# Nanobody design review: ferrous iron transport protein A

The target, ferrous iron transport protein A from Chloroflexota: MPHETRRSRLSRESAPQNENPSEQLLPLSELESGQQATFVELRGGWGMKGRITSLGFTPGVSILMIQNYGWGPLIVEVRGTRVALGRHEANRILVQRSPS

The starting nanobody: EVQLVESGGGTVQPGGSLRLSCEVSGTIVSENLLGWDRQAPGKQRELVATITVDGGTNYADSVKGRFAISRDKDKNTVYLEMNNLKPEDTAVYYCDVYLNWGGIYVLSRSWGQGTQVTVSS

Computed backbone of the complex, before any changes:
């Protein structure tokens, strides 16, 4: 049986496998405008680690996506501060959305 | 210290045009990410346009094709050209400066008073 149908059509009602706490783990660049997520970690890009940490990107903090148009810079809000990031930087930031 | 002075607002009829200006001091506009927000009565602020250091622009869907953001390095000024204005464009418009910090841009805490745009039928 092929496994490409991992869908969850009615997936929410029968969403089967939520045994993994990172089920909604995604790069910040994939968070849509208006959505919130929790900062998990920075993947690589250690050159910016000090700067984003000082802006409040620390494990468990809430991030609100203000603007993501699919290209161009992203604008987020973290601890009351608006920050614009390039997509390359945002791809290195992992966040977790809560289920439903 | 960054200071922002918006101007160019006014009252126009639907279909009209306005050009907003934002004079900036304390930083060089061409070194920062710039934008325009608006706030209509009873609504939250909406980011309507941005321009990057490299000149790339982005617009909210509600204004795309009607608004154009630009900047003038010599005058250290940010502009918003607004065409084909609609009643739903009625708002106070604020310019935004996101200050460059090593390739990460942080919204300046300084705000201008904004400039009122009223589109009346």
């Amino acid at each position: 049986m092929p496994h490409e149908t991992r869908r969850s059509r009615l997936s929410r009602e029968s969403a089967p496998q939520n045994e993994n706490p990172s089920e909604q783990l995604l790069p910040l660049s994939e968070l849509e405008s208006g959505q919130q997520a929790t900062f998990v970690e920075l993947r690589g890009g250690w050159g910016m680690k000090g700067r984003i940490t000082s802006l409040g990107f620390t494990p468990g903090v809430s991030i609100l996506m203000i603007q993501n148009y699919g290209w161009g810079p992203l604008i987020v809000e973290v601890r009351g501060t608006r920050v614009a990031l390039g997509r390359h930087e945002a791809n290195r930031i992992l966040v977790q959305r809560s289920p439903s | 210290e960054v200071q922002l002075v918006e101007s160019g607002g006014g009252t126009v009829q639907p279909g009209g045009s306005l050009r907003l200006s934002c004079e900036v001091s304390g930083t060089i506009v061409s070194e920062n990410l710039l934008g325009w927000d608006r706030q209509a009565p009873g609504k939250q602020r909406e980011l309507v346009a941005t321009i990057t250091v490299d000149g790339g622009t982005n617009y909210a869907d509600s204004v795309k094709g009607r608004f154009a953001i630009s900047r003038d390095k010599d005058k250290n000024t940010v502009y918003l050209e607004m065409n084909n204005l609609k009643p739903e464009d009625t708002a106070v418009y604020y310019c935004d400066v996101y200050l460059n910090w090593g390739g990460i841009y942080v919204l300046s805490r300084s705000w201008g008073q904004g400039t009122q745009v009223t589109v009346s039928s």

The target's site combines a helical patch (Arg51, Leu55, Glu89), strands (Gln67, Ile75, Arg82 through Leu85) and a loop (Tyr69, Trp71, Pro73). The nanobody's CDR3 meets the helices and strands, CDR1 and CDR2 meet the loop, and framework Asp37 forms a salt bridge with target Arg82.

All structures, and all verdicts on whether binding rises, falls or holds, are computed rather than measured. Numbering runs sequentially along each chain, not by an antibody scheme. Each variant edits the nanobody's working design, the best so far, and is compared with it.

## Threonine 57 to phenylalanine, isoleucine 104 to phenylalanine, leucine 107 to tyrosine

Given these edits, the variant is expected to bind far less well than the working design. CDR2 position 57 makes no steady contact either way. In CDR3, Phe104 extends beyond target Leu85 to Met48, Arg51, Leu55 and Glu89, but Tyr107 loses the backbone pairing with target Arg82. Binder Trp101 also loses its hydrogen bond to target Arg51, suggesting that the added bulk displaces the loop.

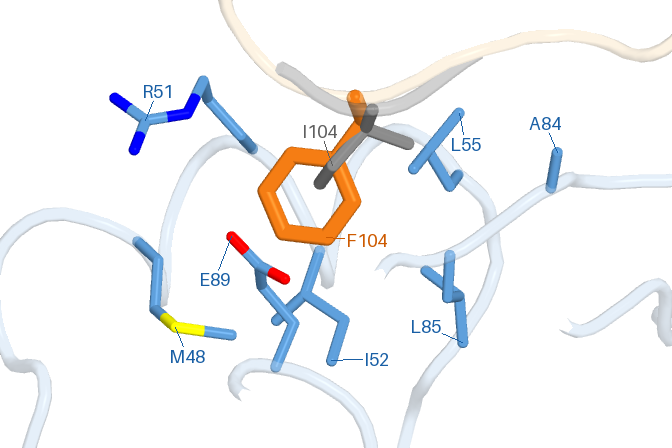
Isoleucine 104 to phenylalanine near target Met48, Leu55 and Leu85, with the old side chain gray, the new orange and target residues blue. The close-ups each come from a single predicted structure, whose polar contacts are dashed; the text counts only contacts that most of the models share.

## Threonine 50 to valine, glycine 102 to tyrosine

This pair is predicted to reduce affinity. CDR2 position 50 only grazes target Gln67 and Ile75, before and after. Tyr102 keeps glycine's backbone hydrogen bond to target Arg51 and adds packing there, but neighboring Trp101 loses its own bond, so the new contact may come at a price.

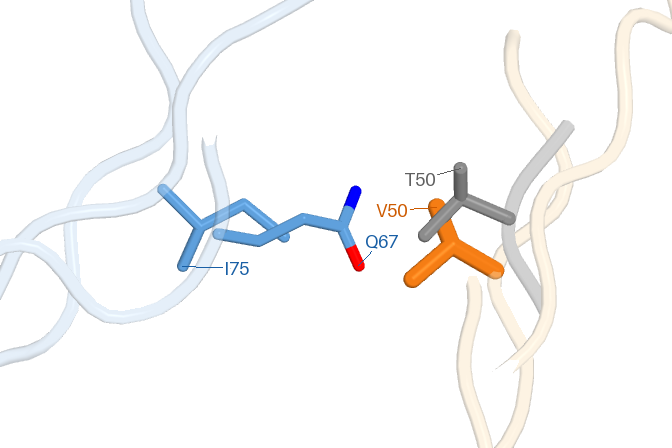
Threonine 50 to valine beside target Gln67 and Ile75.

## Tryptophan 101 to isoleucine, glycine 102 to proline, isoleucine 104 to histidine

The computed effect on binding is strongly unfavorable, with no reliable bound structure. The original residues hold target Arg51, Leu55 and Leu85. Plausibly, isoleucine covers too little surface, proline constrains the backbone and histidine is too polar, though their effects cannot be separated.

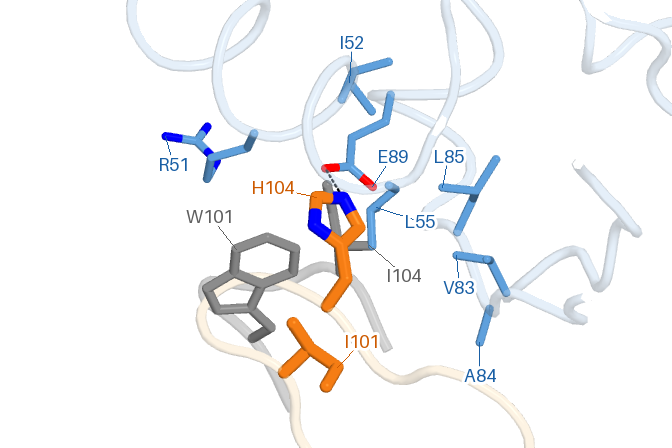
Isoleucine 104 to histidine and tryptophan 101 to isoleucine near target Arg51, Leu55 and Leu85.

## Tyrosine 59 to phenylalanine, tyrosine 98 to tryptophan

Grafting these edits onto the working design greatly loosens its predicted grip. CDR2 Phe59 gains a backbone hydrogen bond to target Tyr69. CDR3 Trp98 keeps target Ile75 but trades Arg82 for Val83 and Ala84, and the binder's Asp37 salt bridge disappears. The larger ring may upset the arrangement around that arginine.

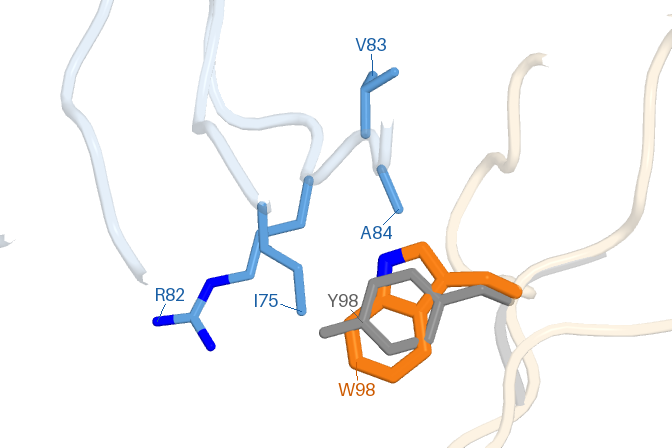
Tyrosine 98 to tryptophan among target Ile75, Arg82, Val83 and Ala84.

## Asparagine 58 to histidine, tyrosine 105 to tryptophan, leucine 107 to lysine

With these edits, the variant is expected to surpass the working design in binding. Asn58 rested on target Tyr69, while His58 also reaches Gln67 and Trp71. Trp105 adds packing to the backbone pairing with target Ala84, and Lys107 preserves leucine's contacts with target Arg82. Binder Leu47 leaves target Gln67, but the broader ring contacts may outweigh that. All three edits carry forward.

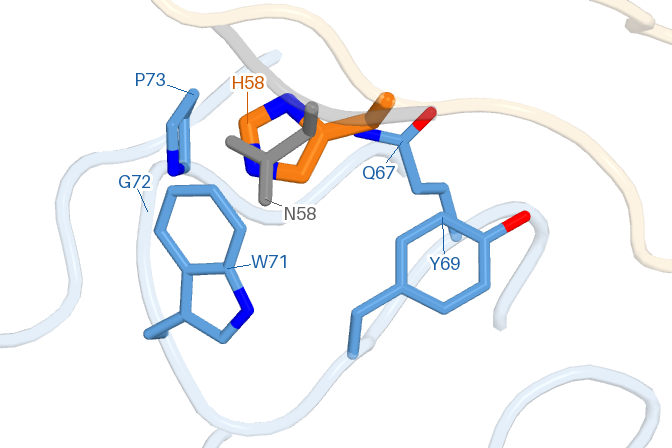
Asparagine 58 to histidine beside target Gln67, Tyr69 and Trp71.

## Leucine 33 to threonine, tyrosine 98 to tryptophan

These edits are predicted to cut affinity sharply, and the complex cannot be modelled confidently. CDR1 Leu33 lay against target Pro73, a nonpolar contact that the shorter, polar threonine may not supply. Tryptophan at 98 accompanies a large loss again.

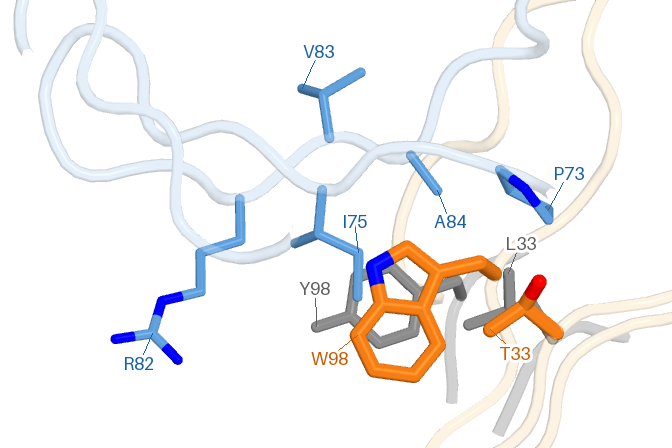
Tyrosine 98 to tryptophan and leucine 33 to threonine near target Pro73, Ile75 and Arg82.

## Tyrosine 59 to valine, tyrosine 98 to asparagine, lysine 107 to tryptophan

For binding, the prediction is highly unfavorable, without a dependable placement on the target. Binder Tyr59 bonded to target Tyr69, while Tyr98 and Lys107 both touched target Arg82. Removing one ring and adding another around that arginine could spoil the fit.

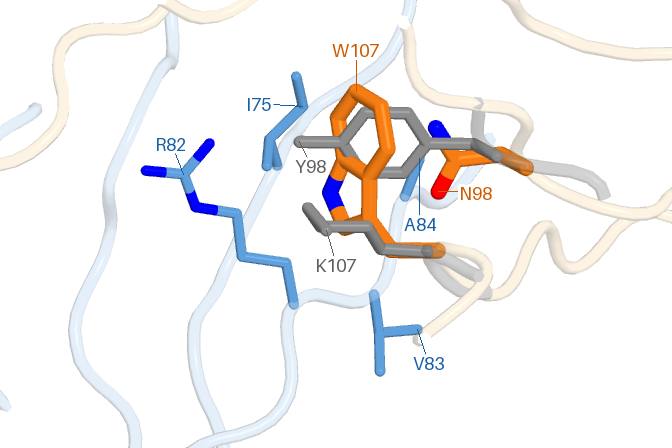
Lysine 107 to tryptophan and tyrosine 98 to asparagine near target Ile75 and Arg82.

## Tryptophan 101 to valine, valine 106 to isoleucine

Adding this pair substantially weakens the modelled hold on the target. Ile106 still meets target Leu55, but Val101 only brushes Arg51, giving up tryptophan's backbone hydrogen bond and its packing on both residues. New contacts from binder Leu47 and His58 apparently cannot replace that broad cover of the helix.

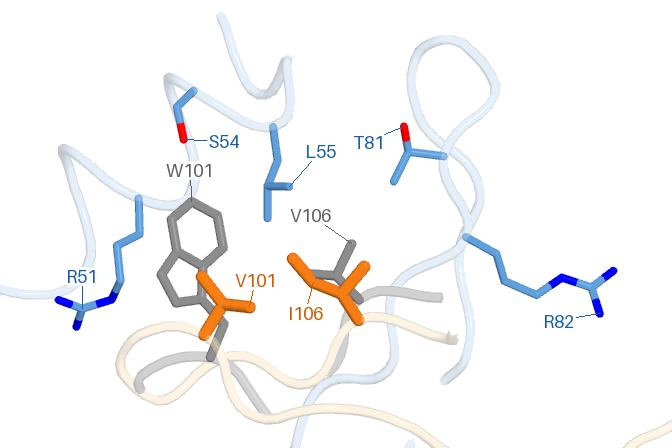
Valine 106 to isoleucine and tryptophan 101 to valine near target Arg51 and Leu55.

## Histidine 58 to isoleucine, tryptophan 101 to glutamine, valine 106 to phenylalanine

So edited, the variant is expected to fall far short of the working design. Ile58 exchanges target Gln67 for Pro73, Phe106 stays on target Leu55, and binder Tyr59 loses its bond to target Tyr69. Gln101, like valine, scarcely reaches target Arg51, which suggests that neither a polar nor a small nonpolar side chain can replace the indole.

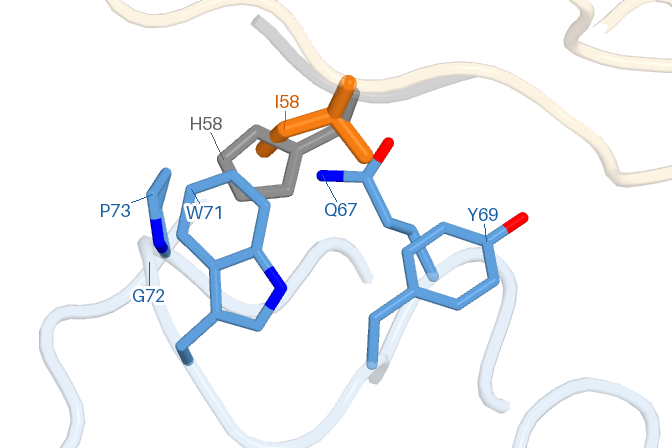
Histidine 58 to isoleucine beside target Tyr69, Trp71 and Pro73.

## Tyrosine 59 to serine, lysine 107 to arginine

This pair is predicted to enhance affinity. Ser59 retains the backbone hydrogen bond to target Tyr69, Arg107 retains the pairing and packing with target Arg82, and binder Leu47 regains target Gln67. Such similar contacts do little to explain the gain. Both edits carry forward, into a working design where binder Thr50 hydrogen-bonds to target Gln67 and binder Tyr98 to target Arg82.

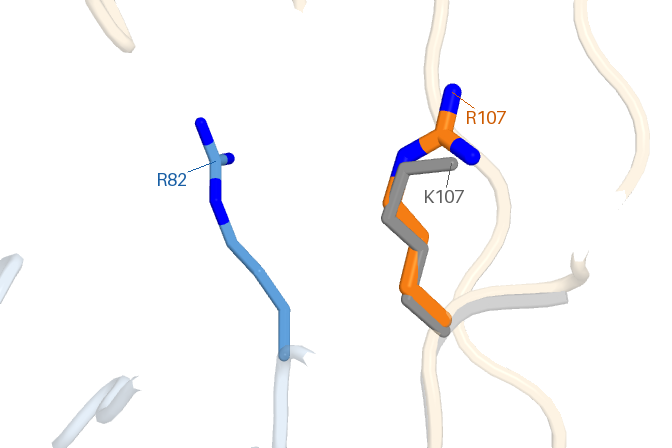
Lysine 107 to arginine beside target Arg82.

## Threonine 50 to leucine, histidine 58 to isoleucine, tyrosine 98 to tryptophan

The modelled effect is very unfavorable, and no trustworthy complex emerges. Leu50 and Trp98 lack the hydroxyls available for bonding to target Gln67 and Arg82, while Ile58 removes the ring against target Tyr69 and Trp71. Any of these could contribute.

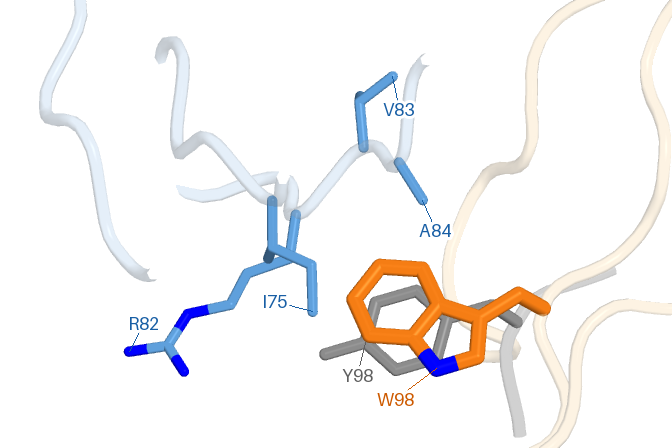
Tyrosine 98 to tryptophan near target Ile75, Arg82 and Ala84.

## Leucine 33 to valine, isoleucine 104 to glutamate

Introducing these edits severely loosens the predicted grip, leaving the binding position uncertain. Valine shortens the side chain that reached target Pro73. Glutamate puts a charge where isoleucine met target Leu85, probably a costly setting for a group that prefers water.

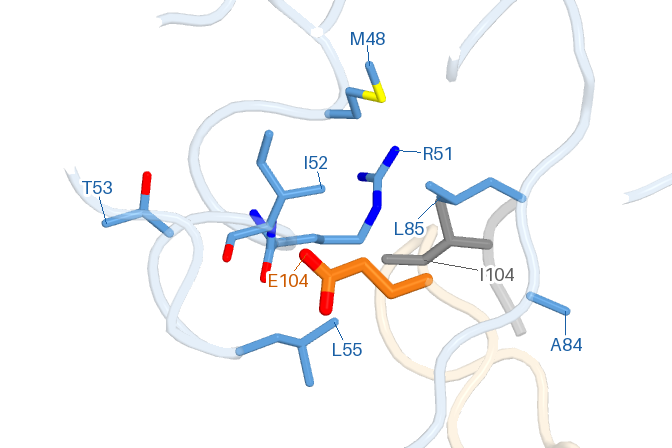
Isoleucine 104 to glutamate, overlaid on the working design's pose, near target Arg51, Leu55 and Leu85.

## Threonine 50 to tyrosine, histidine 58 to valine, aspartate 96 to glutamate

Given this set, binding is expected to be far weaker. Tyr50 swaps the hydrogen bond to target Gln67 for one to the Pro73 backbone and packs against Gln67 and Ile75. Val58 loses target Trp71, and CDR3 Glu96 loses aspartate's faint touch on target Arg82. That arginine also loses its bonds to binder Asp37 and Tyr98 and lies near binder Arg107, so uncompensated positive charge may contribute.

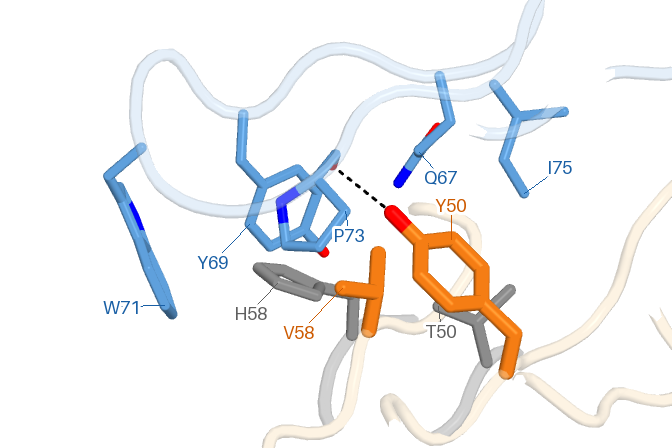
Histidine 58 to valine and threonine 50 to tyrosine near target Gln67, Tyr69, Pro73 and Ile75.

## Threonine 50 to alanine, tyrosine 98 to arginine, valine 106 to serine

The combination greatly lowers computed affinity and yields no convincing bound model. Ala50 cannot make threonine's hydrogen bond to target Gln67, and Ser106 offers little nonpolar surface to target Leu55. Arg98 replaces the ring beside target Ile75 and Arg82 with a potentially repelling charge.

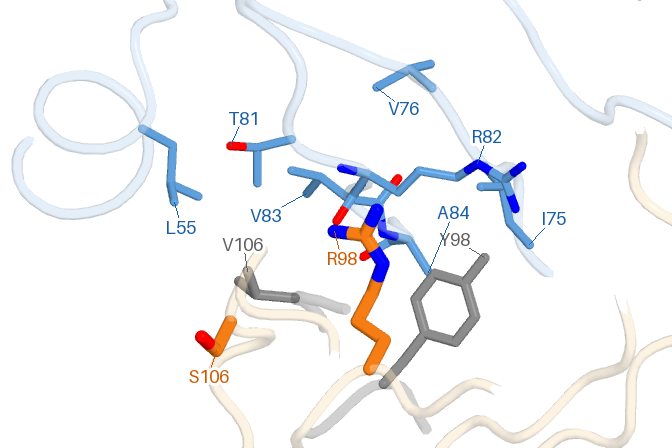
Tyrosine 98 to arginine and valine 106 to serine, overlaid on the working design's pose, near target Leu55, Ile75 and Arg82.

## Histidine 58 to proline, glycine 102 to phenylalanine, arginine 107 to threonine

These edits are predicted to be strongly unfavorable. Pro58 and Thr107 keep their predecessors' partners, but binder Tyr98 loses its hydrogen bond to target Arg82. Phe102 packs on target Arg51 while binder Trp101 loses its bond there, echoing tyrosine at 102 and suggesting that a ring here disturbs its neighbor.

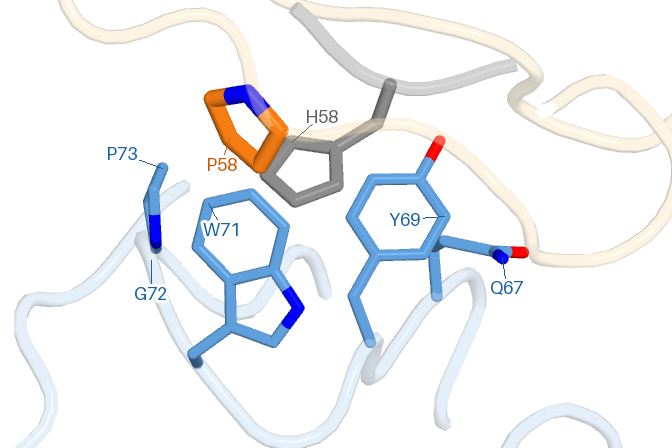
Histidine 58 to proline beside target Tyr69 and Trp71.

## Histidine 58 to asparagine, serine 59 to tyrosine, tryptophan 105 to methionine

Placing these edits on the working design weakens its predicted grip. Positions 58 and 59 return to their starting residues, with Asn58 touching target Gln67 instead of Trp71. Tyr59 and Met105 keep the existing contacts. The loss may reflect that missing Trp71 contact, or binder Leu33 leaving target Pro73 and binder Tyr98 losing its hydrogen bond.

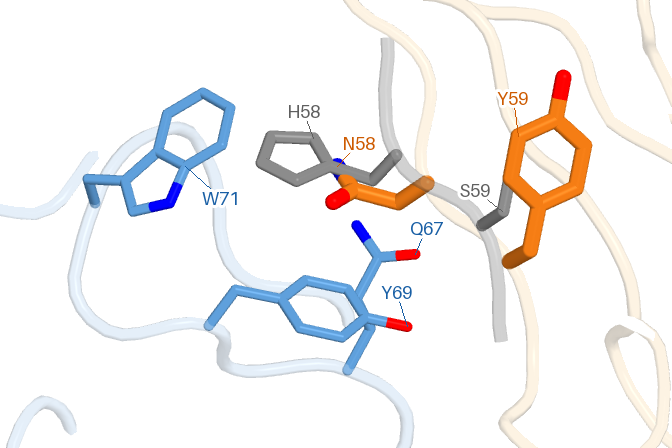
Histidine 58 to asparagine and serine 59 to tyrosine near target Gln67, Tyr69 and Trp71.

## Glycine 102 to serine, glycine 103 to tyrosine

With this CDR3 pair, the variant is expected to trail the working design in binding. Ser102 keeps the backbone bond to target Arg51, and Tyr103 turns a glancing contact with target Glu89 into packing. Binder Arg107 now sits near the like-charged target Arg82. The contacts give no clear cause, though the loop may need glycine's backbone freedom.

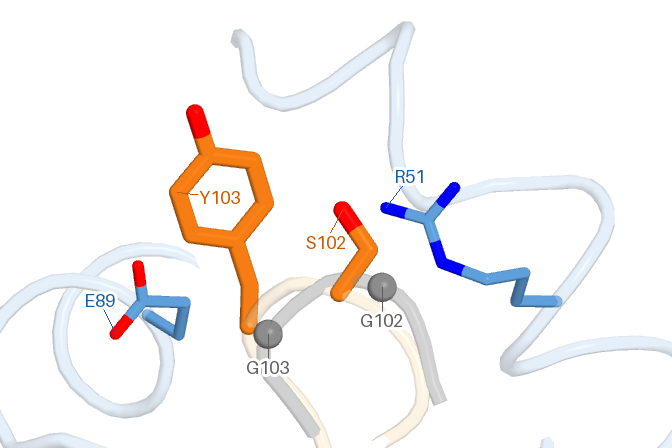
Glycine 103 to tyrosine and glycine 102 to serine beside target Arg51 and Glu89.

## Leucine 33 to methionine, glycine 103 to serine, arginine 107 to asparagine

This variant is predicted to have lower affinity. Met33 leaves target Pro73 for Ile75 and Ala84, Ser103 settles against target Glu89, and Asn107 stays paired with target Arg82. Binder Arg109 gains hydrogen bonds to target Gly80 and Thr81, but these apparently fail to offset the changes, which include lost bonds from binder Tyr98 and Gly102.

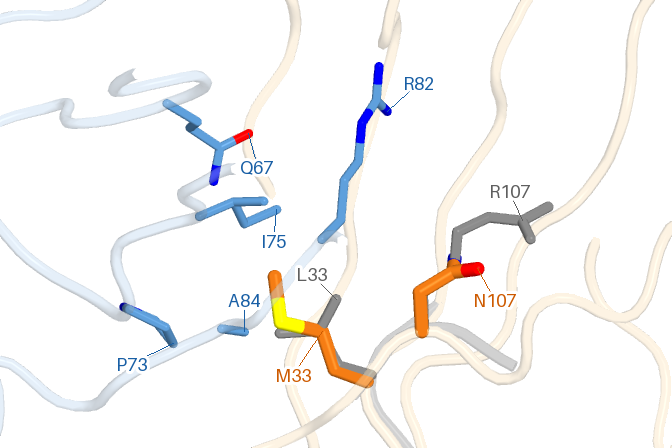
Leucine 33 to methionine and arginine 107 to asparagine near target Pro73, Ile75, Arg82 and Ala84.

## Leucine 33 to asparagine, threonine 52 to valine, tryptophan 105 to methionine

The computed effect is heavily unfavorable, with no credible docking arrangement. Binder Leu33 and CDR2 Thr52 both rested on target Pro73, and Trp105 on target Ala84. Met105 kept its contacts in an earlier variant, so suspicion falls more on the edits around the proline, particularly the polar asparagine.

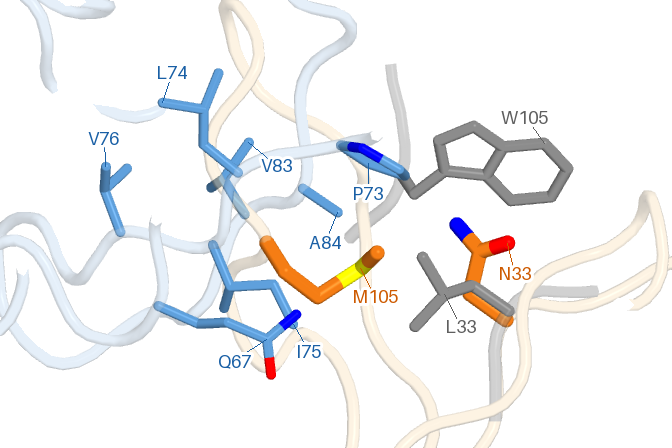
Tryptophan 105 to methionine and leucine 33 to asparagine, overlaid on the working design's pose, near target Pro73, Ile75 and Ala84.

## The resulting design

The best design overall carries His58, Ser59, Trp105 and Arg107. It is predicted to bind better than the starting nanobody, with a confidently modelled interface.

Its sequence: EVQLVESGGGTVQPGGSLRLSCEVSGTIVSENLLGWDRQAPGKQRELVATITVDGGTHSADSVKGRFAISRDKDKNTVYLEMNNLKPEDTAVYYCDVYLNWGGIWVRSRSWGQGTQVTVSS

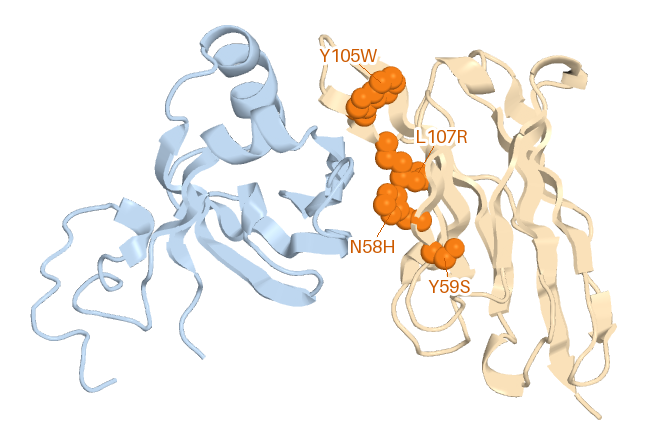
The final complex, with the target pale blue, the binder pale orange and side chains that differ from the start as orange spheres.

## What this target wants from a binder

Every variant combines edits, so preferences at single positions are inferences. The predictions favor a CDR3 that pairs its backbone with target Ala84 and Arg82 through binder positions 105 and 107, preferably tryptophan and arginine. They also favor surrounding target Arg82 with the binder's Asp37 carboxylate and Tyr98 ring and hydroxyl. Every replacement of Tyr98 accompanies a large predicted loss.

On the helical side, the predictions favor binder Trp101 across target Arg51 and Leu55, glycines at 102 and 103, and compact nonpolar Ile104 and Val106 against target Leu85 and Leu55. Toward the target's loop, they favor binder Leu33 and Thr52 on Pro73, His58 against Tyr69 and Trp71, and Ser59 bonding through its backbone to Tyr69. Nearby, binder Thr50 offers target Gln67 a small polar partner and Leu47 supplies packing.

The predictions argue against smaller residues at binder positions 33 and 101, polar or bulky ones at 104, and aromatic rings at 102 and 107. Extra packing generally fares poorly when it costs the hydrogen bonds to target Arg51 or Arg82.